User: The target is cell differentiation protein rcd1 from Solanum.

Target sequence: MLLLEVTSVYRKFSPSMLSMREATRVCCALALFQVLANNPETRRGLIKAKIPCYFYPFLKPCEDHDEPLEHVRITTLGVLGDLTKFDDPYGSQALHLFLESEVVPLCLKCMDACDEMSRKLATLIVMKILTQESGLTYCCATPERFFAIVQVLR

Starting minibinder: SDRRTLRLLPELSVMLAFVDDSEDTEKKKKRLKKVLIKLAVVVYNGDDEDEIEEVADAAEDFIDDFLN

Predicted starting complex, target first:
């Protein structure tokens, strides 16, 4: 049910056609996903099922200040904030999922091109990943990735 | 009310995700989770505007208390 709510708005993000009502329903679903992400056992389940990958379309930067999309993006970054807690036994599995996915490039784009709150939250998520030894090593493994991160963090 | 709840849900989400985990904040985070769940469920159901506004009022009071 919650995943169906998230996927129901995918067509409305390019171009952004998201109504206030649709954004509210998606944020309700994301909030419930976040409660699951805040609990280590259910967070593990979300990571195993690769549920975070369904949230990545919501991180797309928008040139216009699109209030409904902005709120969905901020809530999505909140969910990722709880999913980027790597201090439990399953932290390496979560980190591996994120490093194989587009989440770091998407956060870097948010840091460059989104509203102030989204930029701040995306920065915090990237910093959480970079404070992990394997996260830093992986991000520095290619010169292109290393320079992109350094440039945005300046 | 969609505008109001759309403002509150992201704020509660951010508070839950990014406030430091410590013994001092653990009880506040349990309450935060309850507030977030209640607001999300009541707003999602959407049938009782008076209940939505009551829960939204309680959520705003909680946010003010949490931040101050």
């Amino acid at each position: 049910m919650l995943l169906l709510e998230v996927t129901s708005v995918y067509r409305k993000f390019s171009p952004s056609m998201l109504s206030m009502r649709e954004a509210t329903r998606v944020c309700c679903a994301l909030a419930l996903f976040q409660v699951l992400a805040n609990n280590p056992e259910t967070r593990r389940g979300l990571i195993k099922a690769k549920i975070p990958c369904y949230f990545y379309p919501f991180l797309k930067p928008c040139e216009d200040h699109d209030e409904p999309l902005e709120h969905v993006r901020i809530t999505t970054l909140g969910v990722l904030g709880d999913l980027t807690k790597f201090d439990d036994p399953y932290g390496s599995q979560a980190l591996h999922l994120f490093l194989e996915s587009e989440v770091v490039p998407l956060c870097l784009k948010c840091m460059d091109a989104c509203d102030e709150m989204s930029r701040k939250l995306a920065t915090l998520i990237v910093m959480k990943i970079l404070t992990q030894e394997s996260g830093l090593t992986y991000c520095c493994a290619t010169p292109e990735r290393f320079f992109a991160i350094v440039q945005v963090l300046r | 009310s969609d505008r109001r709840t759309l403002r509150l849900l992201p704020e509660l989400s951010v508070m839950l995700a990014f406030v430091d985990d410590s013994e001092d904040t653990e009880k506040k985070k349990k309450r935060l989770k309850k507030v977030l769940i209640k607001l999300a469920v009541v707003v999602y159901n959407g049938d009782d505007e008076d209940e939505i506004e009551e829960v939204a009022d309680a959520a705003e009071d909680f946010i003010d208390d949490f931040l101050n």

Model: All structures and binding effects discussed here come from computation, not from laboratory measurement.

User: What do p.Leu6Gln and p.Val14Asn do together in the binder?

Model: The pair is predicted to be severely damaging. In the starting design's first helix, Leu6 nestles among target Met20, Ala23, Thr24, Cys27 and His71, and Val14 rests against target Leu121. The mutant cannot be placed reliably on the target. Polar amides probably suit these largely nonpolar spots poorly, though either substitution could be responsible.

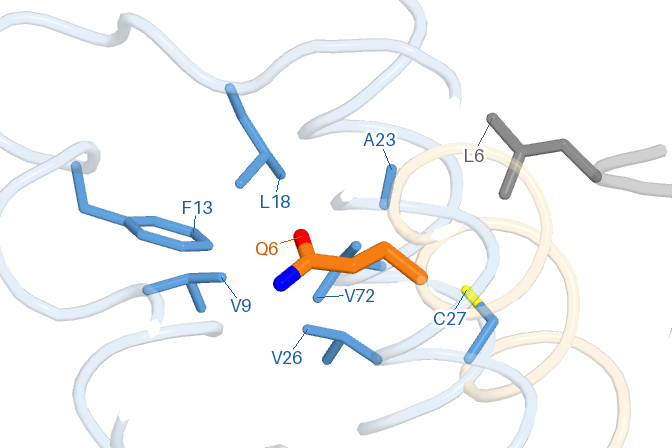
Binder p.Leu6Gln, overlaid on the earlier pose near target Ala23, Val26 and Cys27, with the old side chain gray, the new one orange and target residues blue. Throughout, dashed lines are the polar contacts of just the one model drawn; the text counts only contacts that most of the models share.

User: How about p.Phe18Leu with p.Tyr44Phe?

Model: These are predicted to be tolerated, with no real gain, so the starting design remains the running best. Binder Phe18 lies against target Gly81, Leu121, Leu124 and Ile125, whereas leucine only grazes Leu124. In the second helix, Phe44 lacks the hydroxyl that bonds Tyr44 to target Glu5, but it stays beside Glu5 and Cys28 and adds Met1 and Arg25. Either the lost contacts matter little or the changes offset each other.

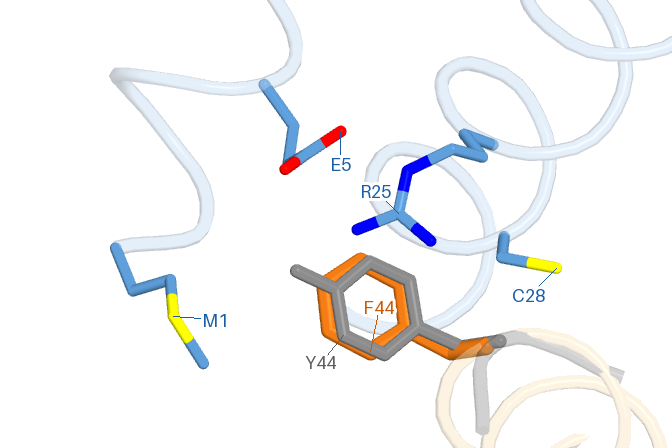
Binder p.Tyr44Phe with target Met1, Glu5, Arg25 and Cys28.

User: And p.Leu9Asp?

Model: The calculation strongly disfavors it. Binder Leu9, in the first helix, covers target Cys27 and Cys28, and with aspartate no dependable binding arrangement emerges. The likely cause is the loss of a nonpolar contact, together with the cost of burying a charge that has no partner.

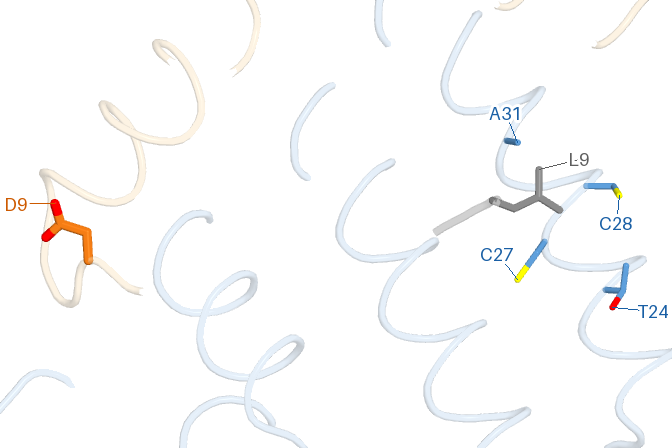
Binder p.Leu9Asp, overlaid on the earlier pose near target Thr24, Cys27, Cys28 and Ala31.

User: What happens with p.Pro10Ala and p.Phe18Thr?

Model: The modelled interaction gets stronger, and this mutant becomes the running best. Binder Ala10 keeps proline's contact with target Ile74 but not His71, while Thr18 only skims target Lys120, Leu121 and Leu124. Elsewhere, binder Val14 gains target Met117, and binder Lys33 and Leu36 gain target Val35. Removing a proline may steady the first helix, and a smaller residue at 18 may let it settle differently, but neither substitution can be credited separately.

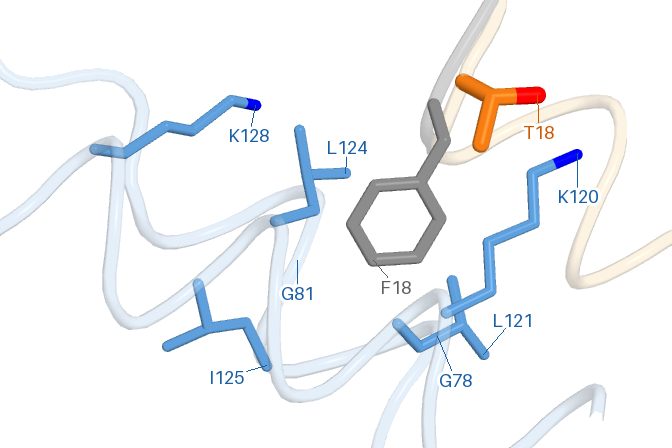
Binder p.Phe18Thr with target Gly81, Lys120, Leu121, Leu124 and Ile125.

User: Building on that, what about p.Ser13Gln and p.Ala40Ile?

Model: This combination is disfavored by the calculation. Gln13 keeps the hydrogen bonds that binder Ser13 makes to target Gln34, adding one to the Thr75 backbone and a contact with Ala31. Ile40, in the second helix, also reaches target Ala31 while retaining Cys28 and Leu32. However, binder Ala10 loses target Ile74, Ile37 loses target Leu32, and Tyr44 loses its bond to target Glu5. The extra bulk may be displacing neighboring contacts.

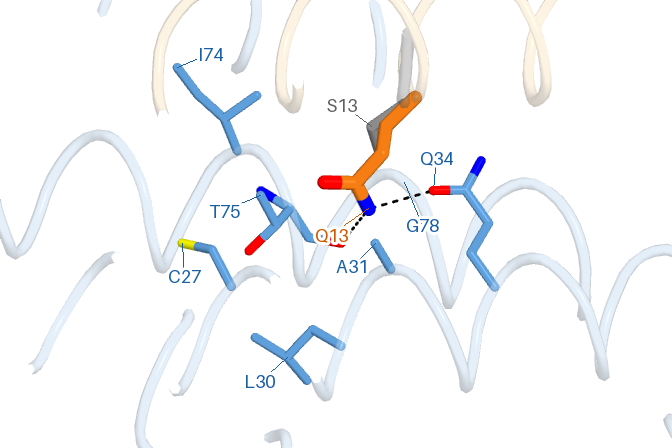
Binder p.Ser13Gln with target Ala31, Gln34, Ile74 and Thr75.

User: What does p.Glu11Asn do?

Model: It is predicted to be neutral, and the running best stands. Both side chains merely brush target Met117 from the first helix, so the charge here seems to contribute little. A new hydrogen bond from binder Tyr44 to target Arg25 brings no evident benefit.

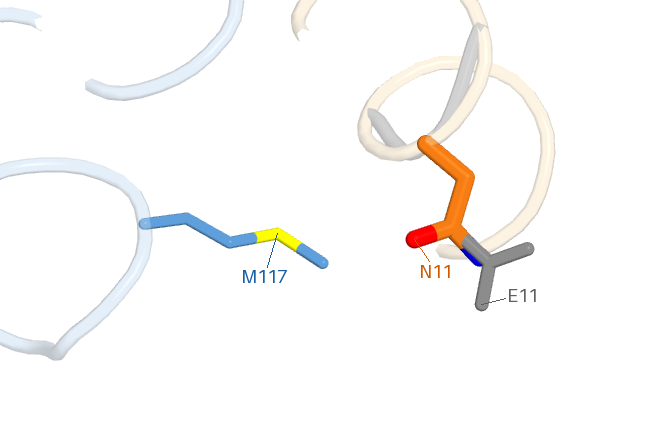
Binder p.Glu11Asn with target Met117.

User: And p.Lys29Leu?

Model: The modelled interaction stays about the same, so it is not adopted. Binder Lys29, in the second helix, sits near the similarly charged target Lys85. Leucine removes that pairing and makes only glancing contact with target Asn38. Any repulsion is probably mild, since flexible lysines can turn toward water.

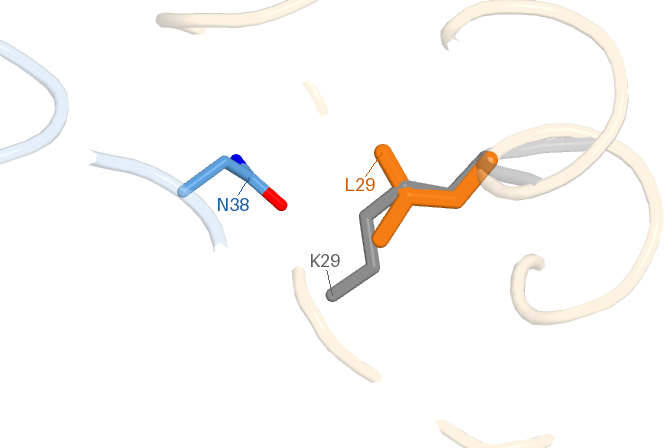
Binder p.Lys29Leu with target Asn38.

User: How do p.Ala10Leu and p.Ala17Leu fare?

Model: Together they are predicted to be damaging. Binder Leu10 touches target Ile74, just as alanine does. Binder Ala17 sits lightly among target Gln34, Gly78, Asp82, Leu121, Leu124 and Lys128, whereas Leu17 presses against Gly81, Asp82 and Leu124. Meanwhile, binder Ser13 loses target Thr75, and Val14 loses target Met117 and Leu121. One or both leucines may be propping the first helix away from the surface.

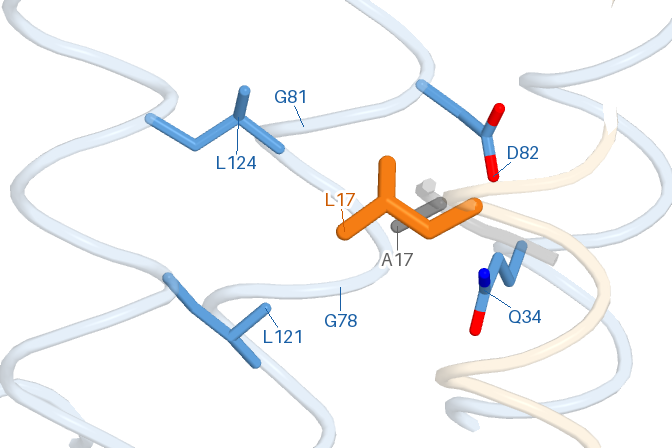
Binder p.Ala17Leu with target Gly78, Gly81, Asp82 and Leu124.

User: What is the effect of p.Leu16His?

Model: The modelled interaction gets weaker. From the first helix, binder Leu16 contacts target Gln34, Val35 and Asn38. Histidine keeps only Asn38 of these and forms a hydrogen bond to target Asp82, while binder Lys33 loses its own bond to Asn38. The new polar contact apparently cannot make up for leucine's fit.

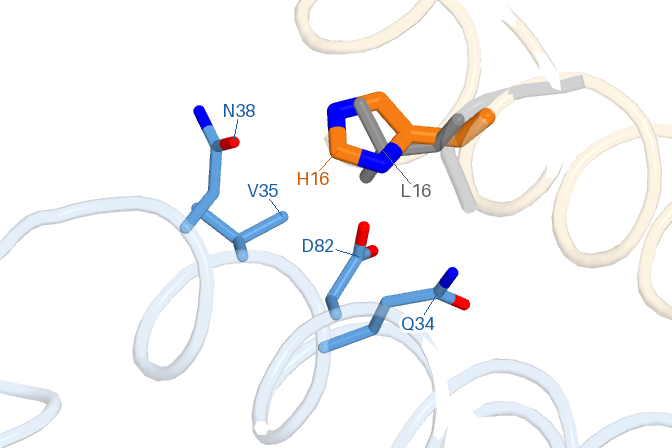
Binder p.Leu16His with target Gln34, Val35, Asn38 and Asp82.

User: What about p.Ala17Gly?

Model: The calculation disfavors it. Of the light contacts made by binder Ala17, glycine retains only target Gln34 and Asp82. Further along the helix, binder Leu6 loses target Thr24, and Ala10 trades target Ile74 for His71. Alanine's methyl group may fill a small space, and glycine also tends to loosen helices.

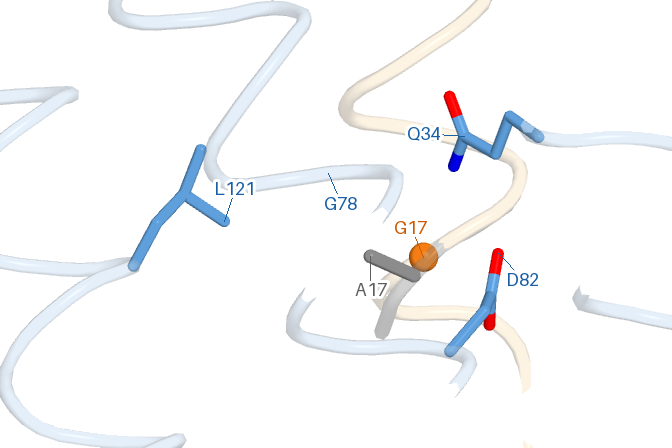
Binder p.Ala17Gly with target Gln34, Gly78, Asp82 and Leu121.

User: And p.Glu11Ile?

Model: Isoleucine is predicted to be tolerated, leaving the running best unchanged. Like glutamate and asparagine, it makes only marginal contact with target Met117. Charged, polar and nonpolar residues fare alike, which suggests binder position 11 lies at the fringe of the interface.

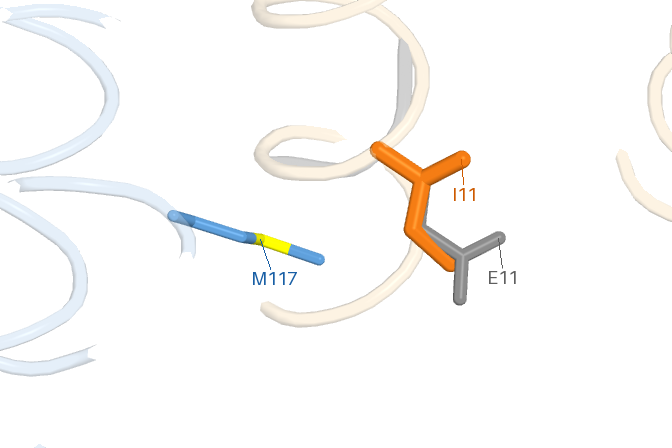
Binder p.Glu11Ile with target Met117.

User: What does p.Ser13Gln do by itself?

Model: Alone, it weakens the modelled interaction. Binder Gln13 again keeps the bonds to target Gln34, reaches Ala31 and bonds to the Thr75 backbone, and again binder Ala10 loses target Ile74. So the extra hydrogen bond does not pay off, perhaps because the longer side chain shifts the helix. This could account for the earlier result with p.Ala40Ile, whose own effect remains unknown.

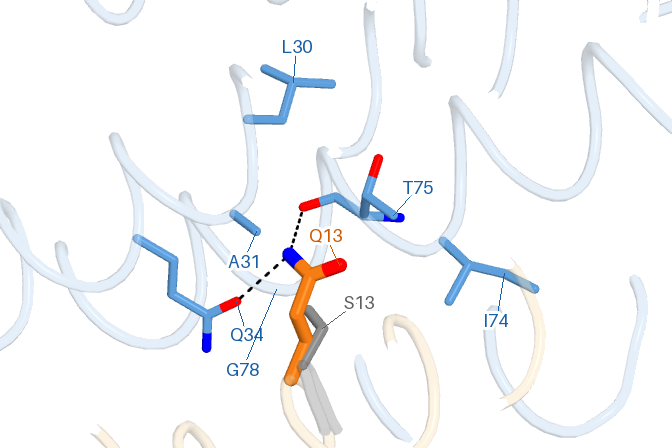
Binder p.Ser13Gln with target Ala31, Gln34, Thr75 and Gly78.

User: How about p.Ala17Gln with p.Asp21Asn?

Model: The modelled interaction gets much weaker. Gln17 leans on target Gly81 in place of alanine's light contacts. In the binder's loop, Asp21 forms a salt bridge with target Lys85, which neutral asparagine gives up for a faint contact with target Lys128. Binder Leu6 also loses target Thr24, and Ala10 loses target Ile74. Crowding, the missing charge pair or both could explain the drop.

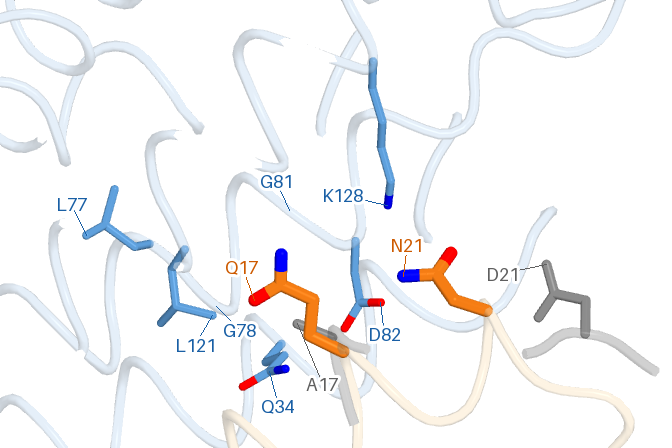
Binder p.Ala17Gln and p.Asp21Asn with target Gly78, Gly81, Asp82 and Lys128.

User: And p.Leu9Tyr with p.Leu36Glu?

Model: This mutant is disfavored by the calculation. Binder Tyr9 keeps target Cys27 and Cys28 and adds Ala31, while Glu36 stays against target Ala31 and Val35, as leucine does. Yet the second helix loses contacts: binder Ile37 with target Leu32, and binder Ala40 and Val43 with target Cys28. The larger ring may wedge that helix away, or the new charge may suit its nonpolar surroundings poorly.

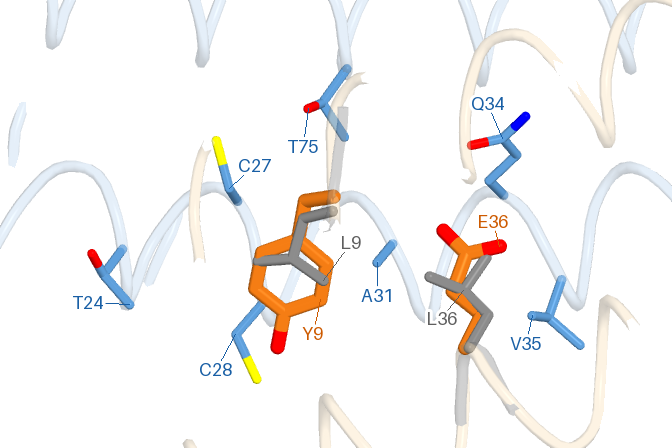
Binder p.Leu9Tyr and p.Leu36Glu with target Cys27, Cys28, Ala31 and Val35.

User: What comes of p.Ala17Glu and p.Val41Ile?

Model: They are predicted to be highly damaging. Binder Glu17 gains a salt bridge with target Lys128 and sits against Gly78 and Gly81, but Ile41, in the second helix, fails to hold valine's contact with target Leu32. Binder Leu6 and Ala10 again lose target Thr24 and Ile74, respectively. The blame cannot be divided, though every mutant with a larger residue at 17 fares worse, consistent with limited room there.

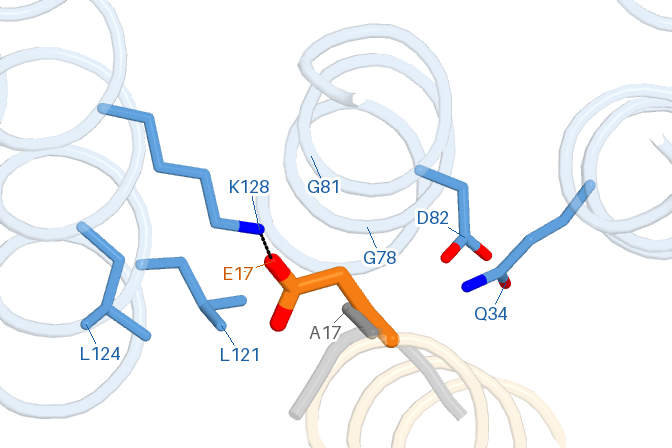
Binder p.Ala17Glu with target Gly78, Gly81, Asp82 and Lys128.

User: What about p.Tyr44Arg?

Model: It is predicted to be advantageous and becomes the running best. Binder Tyr44 donates a hydrogen bond to target Glu5 and lies against Arg25 and Cys28. Arginine turns the Glu5 interaction into a salt bridge, makes a backbone hydrogen bond with Arg25 and keeps Cys28. The gain plausibly comes from matching the target's negative charge with a side chain long enough to preserve the nonpolar contact.

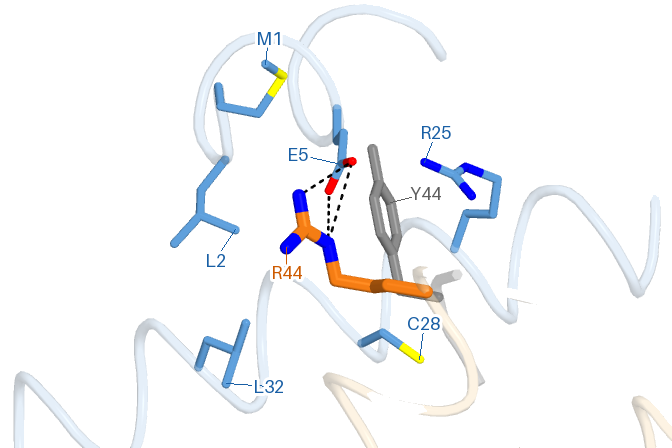
Binder p.Tyr44Arg with target Glu5, Arg25 and Cys28.

User: And p.Asp2Glu?

Model: The calculation shows no clear preference, so aspartate stays. At the start of the binder's first helix, both acidic residues rest against target Met20 and Arg21. The added length finds no new partner, and binder Thr5 loses target Thr24 at no evident cost.

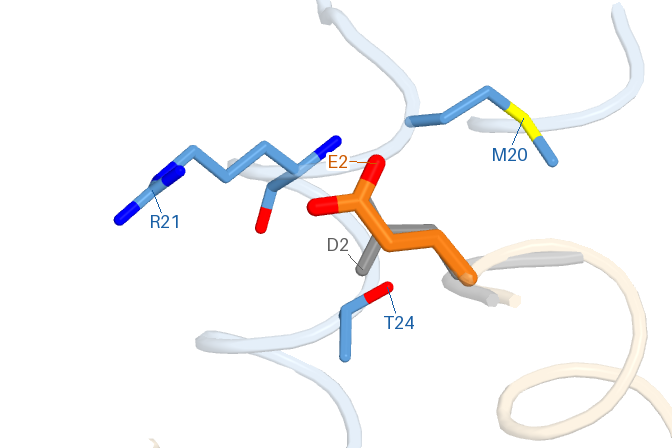
Binder p.Asp2Glu with target Met20, Arg21 and Thr24.

User: Which design is best overall?

Model: It is the one carrying p.Pro10Ala, p.Phe18Thr and p.Tyr44Arg, which the calculation favors over the start and places confidently on the target.

Final sequence: SDRRTLRLLAELSVMLATVDDSEDTEKKKKRLKKVLIKLAVVVRNGDDEDEIEEVADAAEDFIDDFLN

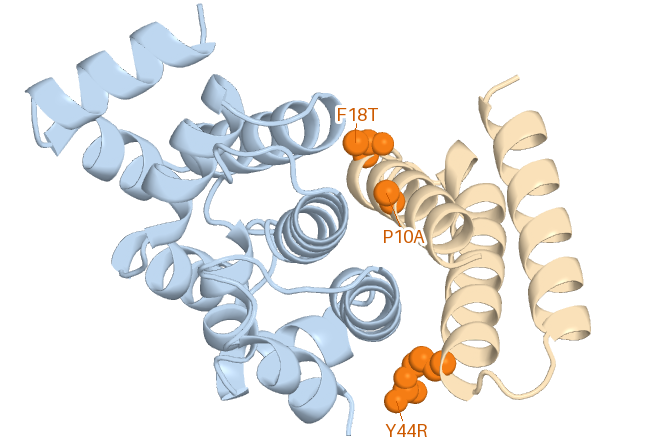
The whole final complex, with the target pale blue, the binder pale orange and side chains that differ from the start as orange spheres.

User: What does this target want from a binder?

Model: The predictions favor a close, largely nonpolar fit from both helices. In the first, they favor leucine at binder position 9 against target Cys27 and Cys28, and at 16 beside target Gln34 and Asn38. Binder Leu6 and Val14 also look worth keeping, although they are only changed together. In the second, binder Leu36, Ile37, Ala40 and Val43 cover target Cys28, Ala31, Leu32 and Val35, with their individual importance unresolved.

Small residues are favored along the first helix: serine at 13, bonded to target Gln34, alanine at 17, and Ala10 paired with Thr18. Among charged contacts, binder Arg44 facing target Glu5 has the clearest support. The best design also pairs binder Arg3 with target Glu67 and binder Asp21 with target Lys85. Binder positions 2, 11 and 29 accept the replacements tried without predicted gain.

The predictions argue against a charge at binder position 9, histidine at 16, glycine at 17 and probably added bulk at 13 or 17. A new hydrogen bond or salt bridge is not expected to help if it comes at the expense of the surrounding fit.